Nanobody variants against a bacterial FeoA-like domain

The target was a bacterial ferrous iron transporter FeoA-like domain-containing protein.

Target sequence: MHRLTQARTNVNLIFVSLEGGRGAMHRLTDMGLIPGERLRVLHNSGYGPVTVLIKGAKVALGHGLAAKIIVKEE

Starting nanobody, numbered sequentially along the chain: QVKLEESGGGSVQAGGSLRLSCAASGHISSDYVMGWFRQVPGKEREGVARILSEYSSTWYADSVRDRFTISQDNAKNTVYLQMNSLKLEDTAIYYCTLRQLGYGGGSSDYDVWGQGTQVTVSS

Folding the sequences together gives this model.
């Protein structure tokens, strides 16, 4: 398991959990990212927003939020 | 083929409790996500709760948070939905779902759906 900020780009990932409060989880849910959902990192500069693909949509995640997202490779 | 068998639906007064069960059978990988959707006639299905089998990570819709609890028995490939403090708005058909994770040879994106079980909350 990895933080999303440490995940490889362009591989299929599974969302496992969020290290954060209800507000952060609500934001992820609004994007369609709930436990078991697939995503892929498209771009990560290492210190800026992390761009991901979720259900065919590109979403930019702030670095702080992305650092709290726990994923695994599928 | 994976099959889902739901049970535990029925009628209850507002403020009451019900517990739904869903058992999965067939050829199932060790890594899957199970959960519940519900549908009020004339509306779209909405997610209620989900659980990852391997990590027990859970998710709840805001409308049921703190009232409903999803849990699992991995030895039986069964999930439970404990529904407490039921409201009239919880009246719906509840569907169990399962999606296998990991390599499944092609279309591993599809969810298996149960036939649904009616939950009716009355005042």
């Amino acid at each position: 398991m990895h933080r999303l900020t440490q995940a490889r780009t362009n591989v299929n990932l599974i969302f496992v959990s969020l290290e954060g409060g209800r507000g952060a989880m609500h934001r992820l849910t609004d994007m369609g990212l709930i436990p078991g959902e697939r995503l892929r990192v498209l771009h990560n500069s290492g210190y800026g927003p992390v761009t991901v693909l979720i259900k065919g949509a590109k979403v930019a995640l702030g670095h702080g939020l992305a650092a709290k997202i726990i994923v695994k490779e599928e | 083929q994976v099959k889902l068998e739901e049970s535990g639906g029925g009628s209850v007064q507002a403020g009451g409790s019900l517990r739904l069960s869903c058992a999965a059978s067939g050829h199932i990988s060790s890594d899957y996500v199970m959960g519940w959707f519900r549908q009020v006639p004339g509306k779209e299905r909405e997610g209620v709760a989900r659980i990852l089998s391997e990590y027990s990570s859970t998710w709840y819709a805001d409308s049921v948070r703190d009232r409903f609890t999803i849990s699992q028995d991995n030895a039986k490939n069964t999930v439970y939905l404990q529904m407490n403090s039921l409201k009239l708005e919880d009246t719906a058909i509840y569907y169990c779902t399962l999606r296998q994770l990991g390599y499944g040879g092609g279309s591993s994106d599809y969810d298996v759906w149960g036939q649904g079980t009616q939950v009716t909350v009355s005042s």

All structures and binding effects described here were computed, not measured in a laboratory.

The predicted effect of the first replacements, Leu52Phe and Ser57Asp in the binder's CDR2, was detrimental to affinity. They added bulk and a negative charge, but neither this variant nor the starting design had a reliable pose to explain the result.

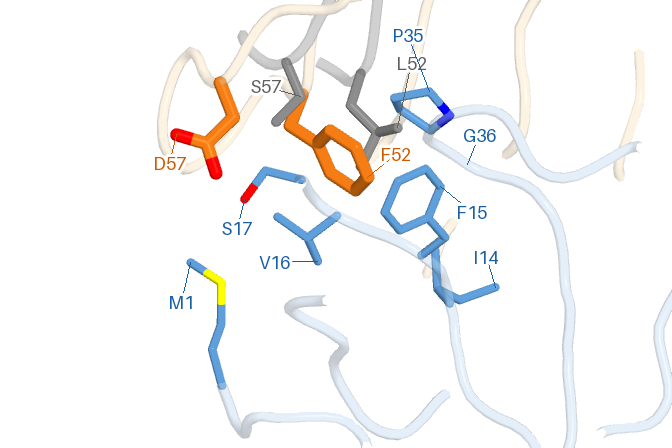
Leu52Phe and Ser57Asp near target Val16 and Pro35, with old side chains gray, new ones orange and target residues blue. Each close-up shows one of several predicted models, with close polar atoms joined by dashes; the text follows the consensus of the predictions, so the two can differ.

In terms of predicted binding, Tyr55Ser with Ser57Gln made the binder inferior to the incumbent, still the starting design. CDR2 lost an aromatic ring and gained a longer polar side chain, with no clear binding mode emerging.

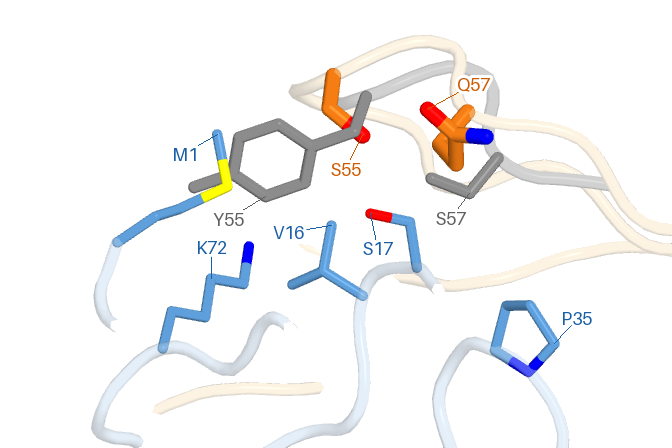
Tyr55Ser and Ser57Gln with target Met1, Val16 and Lys72.

Arg50Tyr in CDR2 with Gly102Lys in CDR3 was expected to lower affinity. The pair moved a positive charge between loops, and the binder's placement stayed uncertain.

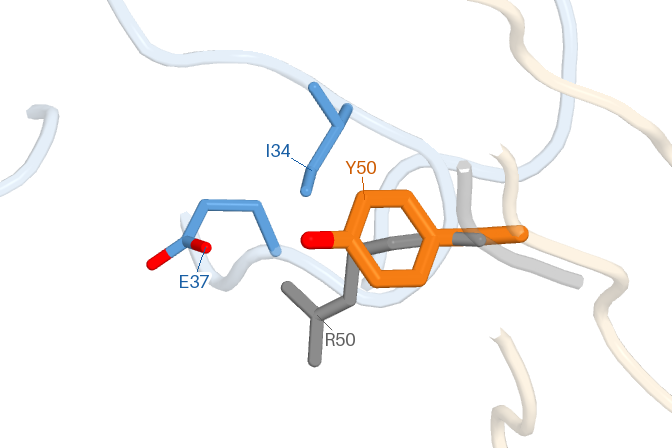
Arg50Tyr with target Ile34 and Glu37.

The Tyr55Leu, Leu101Ser form gripped the target less tightly in the prediction. Both side chains became smaller, and again there were no trustworthy contacts to compare.

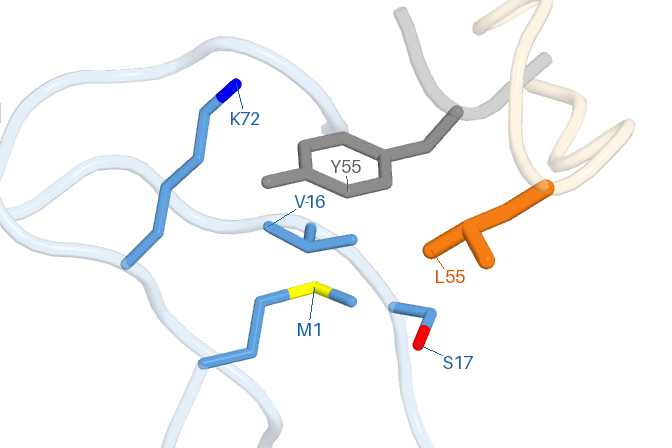
Tyr55Leu with target Met1, Val16 and Lys72.

All told, the Trp59Ser, Gly102Arg variant was predicted to bind more weakly. It gave up a large ring in CDR2 and added a charge to CDR3 without settling on the target, so the starting design stayed.

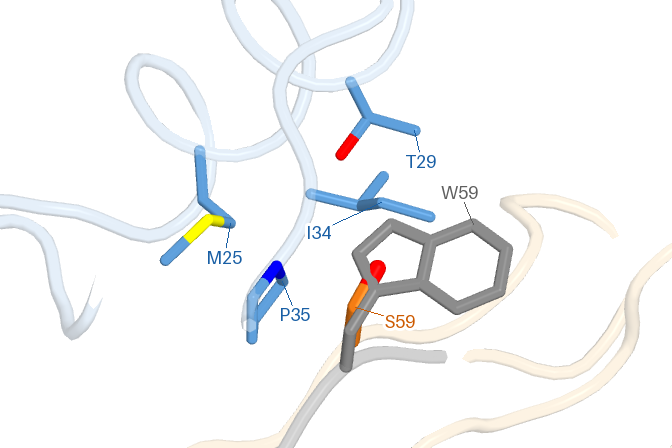
Trp59Ser with target Thr29, Ile34 and Pro35.

The computed effect on affinity of Asp31Phe in CDR1 with Tyr103Ser in CDR3 was beneficial, and this variant became the incumbent. A credible pose appeared, with Phe31 against target Ile14 and Lys72 and Ser103 just brushing target Glu74. A ring plausibly suited isoleucine and the hydrocarbon stem of lysine better than a carboxylate did, although removing Tyr103 may also have helped.

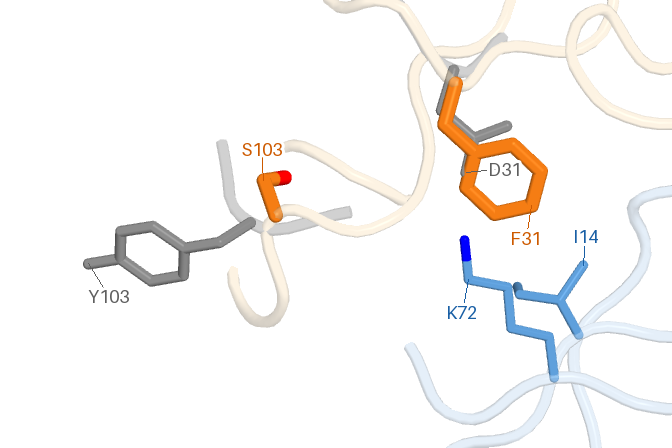
Asp31Phe and Tyr103Ser with target Ile14 and Lys72.

For target binding, Tyr55Phe with Ser57Asn presumably left the binder far inferior to the new incumbent. Tyr55 had rested on target Met1, Val16 and Lys72 and hydrogen-bonded to that lysine, while Ser57 had bonded to the backbone of target Val16 and touched Pro35. Both hydroxyls were removed and the pose became unreliable, suggesting that at least one mattered.

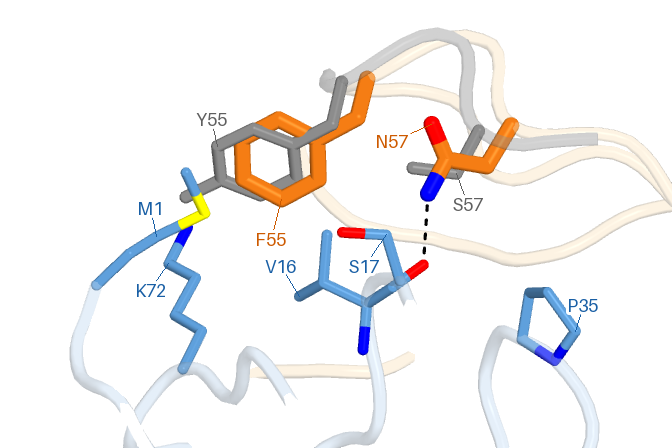
Tyr55Phe and Ser57Asn with target Val16, Pro35 and Lys72.

Phe31Asp with Ser57Asp was expected to lower affinity sharply. No convincing pose remained. The reversion removed the ring lying on target Ile14 and Lys72, and Asp57, normally unable to donate a hydrogen bond, may have been a poor partner for the backbone of target Val16.

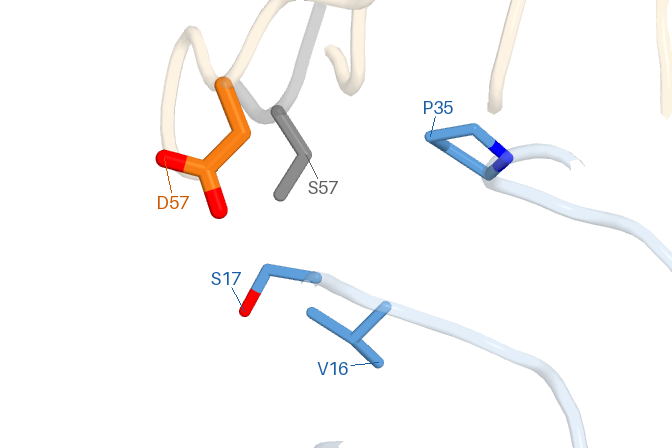
Ser57Asp with target Val16, Ser17 and Pro35.

The Arg50Tyr, Ser57Gly form was modelled as holding the target far less tightly. Arg50 had lain against target Ile34 and formed a salt bridge with Glu37. Tyrosine could not supply that charge, nor glycine the serine's hydroxyl, which may explain why the binder no longer docked convincingly.

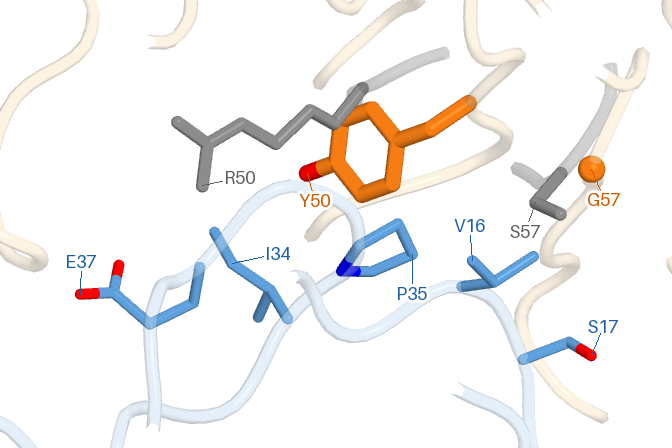
Arg50Tyr and Ser57Gly with target Val16, Ile34 and Glu37.

Overall, the Glu54Ser, Tyr55Gln variant bound more weakly in the prediction. Both original residues had engaged target Lys72, Glu54 through a salt bridge and Tyr55 through packing and a hydrogen bond. With the charge and ring gone, the pose was uncertain.

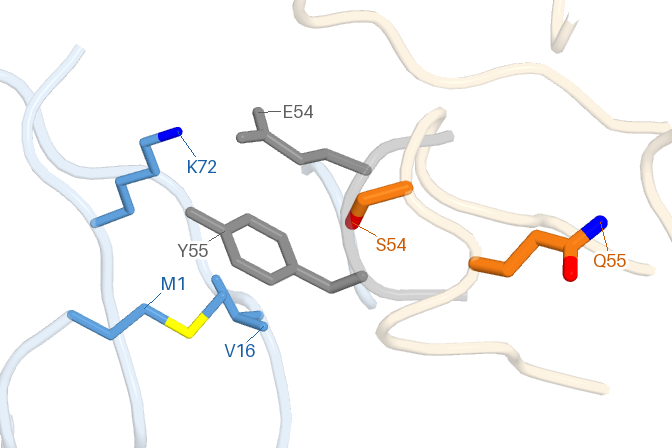
Glu54Ser and Tyr55Gln with target Met1, Val16 and Lys72.

The predicted effect of Leu101Phe with Tyr110Lys was beneficial to affinity, and both were carried forward. Leu101 in CDR3 had reached only target Ile14, whereas Phe101 also covered Gly36, Arg38 and Glu74. Position 110 made no lasting contact before or after, so the broader ring was the likelier cause, though it was not tested alone.

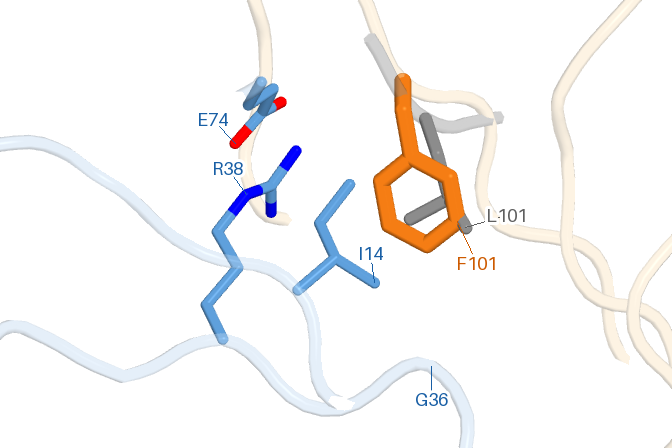
Leu101Phe with target Ile14, Gly36, Arg38 and Glu74.

As a partner for the target, the binder with Ser57Lys and Arg99Trp was presumably far inferior to the incumbent. Arg99 in CDR3 had sat near the like charge of target Arg38, yet this variant lost its defined pose despite removing that repulsion. Tryptophan may have been too bulky, or lysine too long for Ser57's place against target Val16.

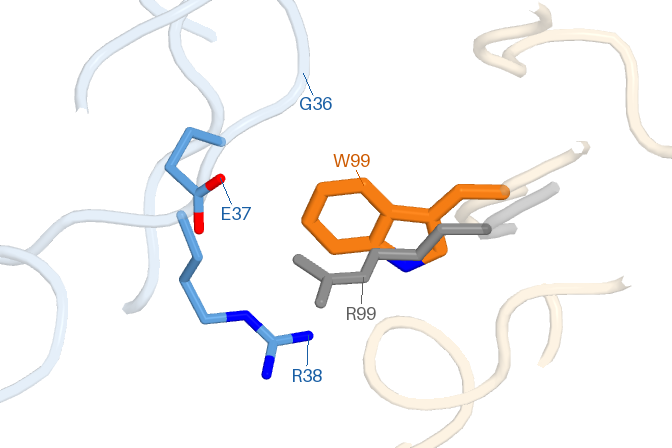
Arg99Trp with target Gly36, Glu37 and Arg38.

Phe31Gln with Val33Ser, both in CDR1, was expected to reduce affinity greatly. Gln31 hydrogen-bonded to target Lys72 but gave up the packing there and on Ile14, and Ser33 only grazed target Gly36, where valine had packed. Binder Ser57 and Arg65 picked up contacts, but Leu52 left target Pro35, Tyr55 lost its bond to target Lys72, and Phe101 left target Arg38. The new polar contact apparently could not offset the losses.

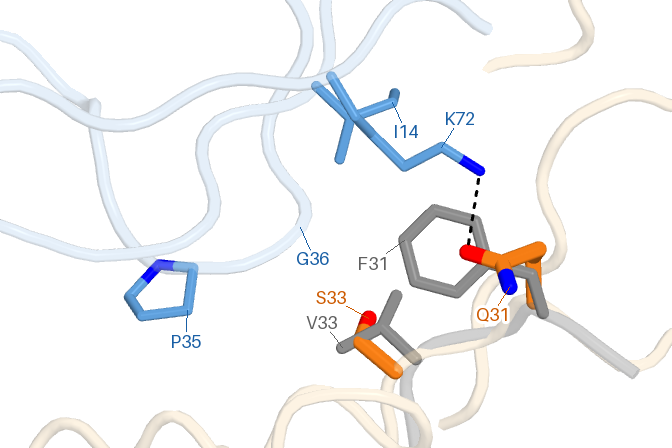
Phe31Gln and Val33Ser with target Ile14, Gly36 and Lys72.

The Arg50Ser, Leu52Ile form had a looser predicted grip. Ile52 kept leucine's contacts with target Val16 and Pro35, but Ser50 scarcely reached target Pro35 and lost arginine's hold on Ile34 and Glu37. That loss seemed the likelier cause, and it came despite new contacts with target Arg22, by packing from binder Arg65 and a salt bridge from binder Asp66.

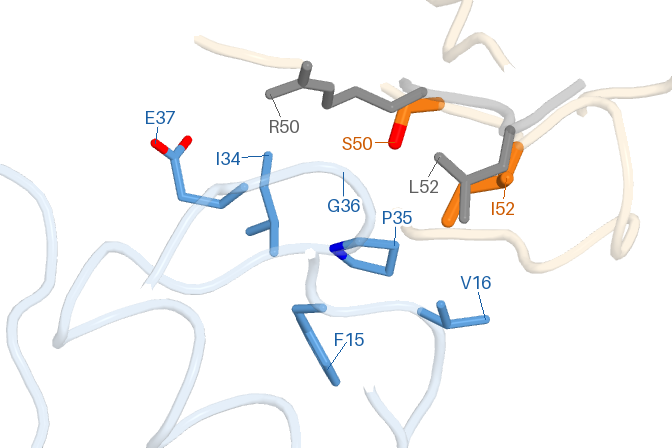
Arg50Ser and Leu52Ile with target Val16, Ile34, Pro35 and Glu37.

On balance, the Phe31Tyr, Leu52Ile variant was computed to bind much more weakly. These conservative changes left no dependable pose. Since Ile52 had kept its contacts in the previous variant, an added hydroxyl near target Ile14 and Lys72 was a possible culprit, but the contacts did not settle it.

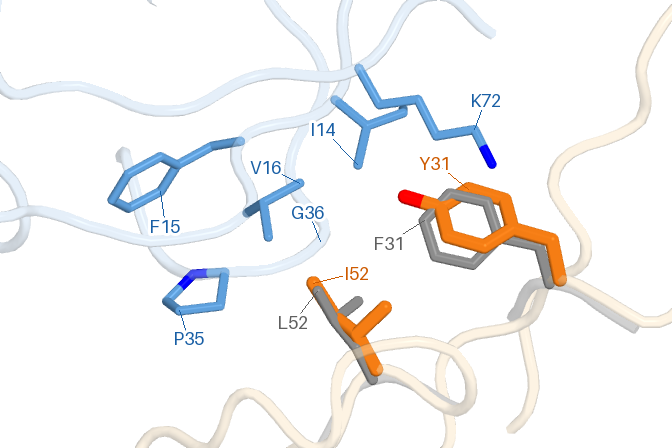
Phe31Tyr and Leu52Ile with target Ile14, Val16, Pro35 and Lys72.

The modelled effect on affinity of Ser57Asn with Gly102Tyr was strongly detrimental. Ser57 had bonded to the backbone of target Val16, and Gly102 had lightly touched target Glu74. The pose became uncertain, perhaps because one or both sites lacked room for a larger residue.

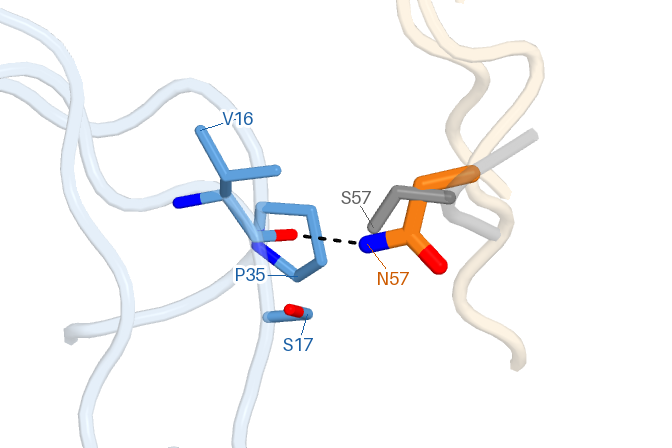
Ser57Asn with target Val16, Ser17 and Pro35.

In predicted binding, Phe31Ser with Tyr55Leu put the binder behind the incumbent. Ser31 traded packing on target Ile14 and Lys72 for a hydrogen bond to the lysine. Leu55 retained target Met1 and Val16 but lost Lys72. Binder Glu54 now packed on those same target residues, while Leu52 slipped off target Pro35. The rearrangement seemingly did not make up for the missing rings.

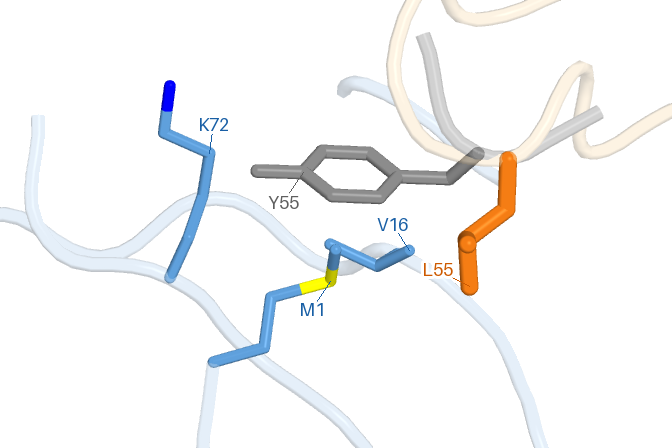
Tyr55Leu with target Met1, Val16 and Lys72.

Tyr32Asn with Val33Ala in CDR1 was expected to raise affinity, and the pair joined the incumbent. Position 32 had no persistent contact in either form, and Ala33 touched target Gly36 more lightly than valine had. However, binder Arg99 gained a hydrogen bond to that glycine's backbone, and binder Arg65 settled against target Arg22. Smaller residues may have let neighbors approach, though size alone was not enough, as the earlier variant containing Ser33 had fared badly.

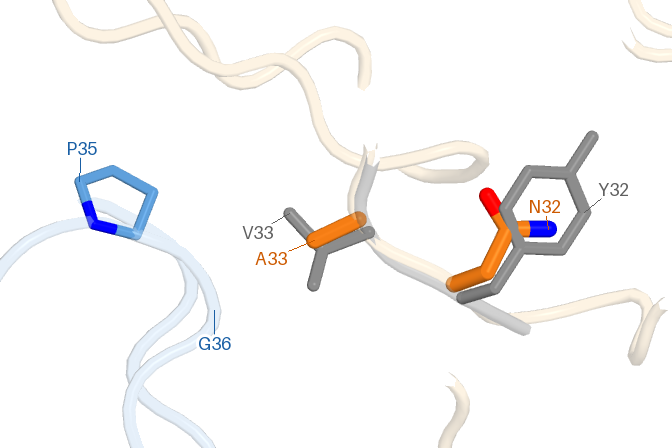
Tyr32Asn and Val33Ala with target Pro35 and Gly36.

The Trp59Gln, Gly102Ser form was predicted to grip far less tightly. Trp59 had covered target Thr29, Ile34 and Pro35 and hydrogen-bonded to the threonine, while Gly102 had only skimmed target Glu74. No reliable pose survived, probably because glutamine could not replace the indole's broad surface, although Ser102 may have contributed.

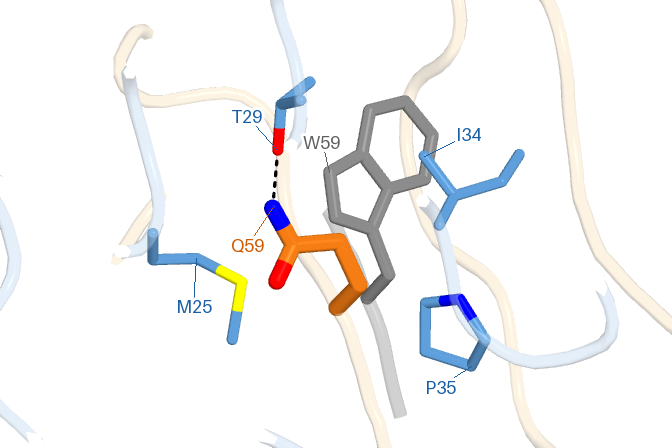
Trp59Gln with target Met25, Thr29, Ile34 and Pro35.

The best design overall carried Asp31Phe, Tyr32Asn, Val33Ala, Leu101Phe, Tyr103Ser and Tyr110Lys. Its predicted binding was far better than that of the start, with moderate confidence in the modelled interface.

Final sequence: QVKLEESGGGSVQAGGSLRLSCAASGHISSFNAMGWFRQVPGKEREGVARILSEYSSTWYADSVRDRFTISQDNAKNTVYLQMNSLKLEDTAIYYCTLRQFGSGGGSSDKDVWGQGTQVTVSS

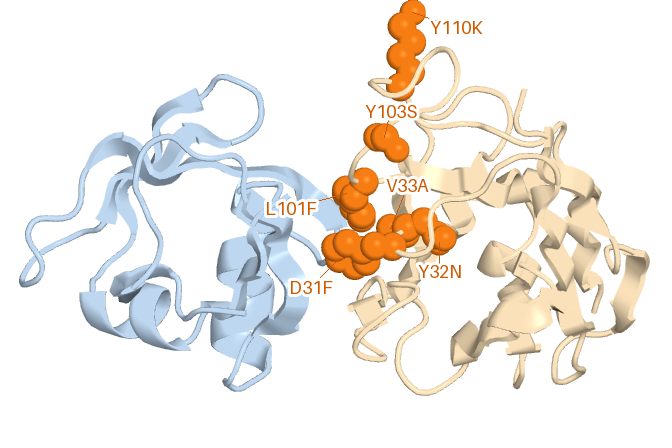
The final complex, with the target pale blue, the binder pale orange and side chains that differ from the start as orange spheres.

The predictions favored aromatic rings over the target's nonpolar patches: binder Phe31 on Ile14 and Lys72, Phe101 on Ile14, Gly36, Arg38 and Glu74, Tyr55 on Met1, Val16 and Lys72, and Trp59 on Thr29, Ile34 and Pro35. Binder Leu52 added aliphatic packing on target Val16 and Pro35.

They also favored matched polar partners. Binder Arg50 and Arg99 paired with target Glu37 and bonded to the backbone of Pro35 and Gly36, respectively. Target Lys72 took a salt bridge from binder Glu54 and a hydrogen bond from Tyr55. A small hydroxyl-bearing residue at binder position 57 suited the backbone of target Val16. Further hydrogen bonds joined binder Trp59, Asp62 and the Gln100 backbone to target Thr29, His26 and Arg38, respectively.

The predictions disfavored variants that traded the interface rings for polar residues, put tyrosine at 31, removed the charge at 50, 54 or 99, or replaced Ser57 or Gly102. Because replacements always came in pairs, each of these single-position preferences remained an inference.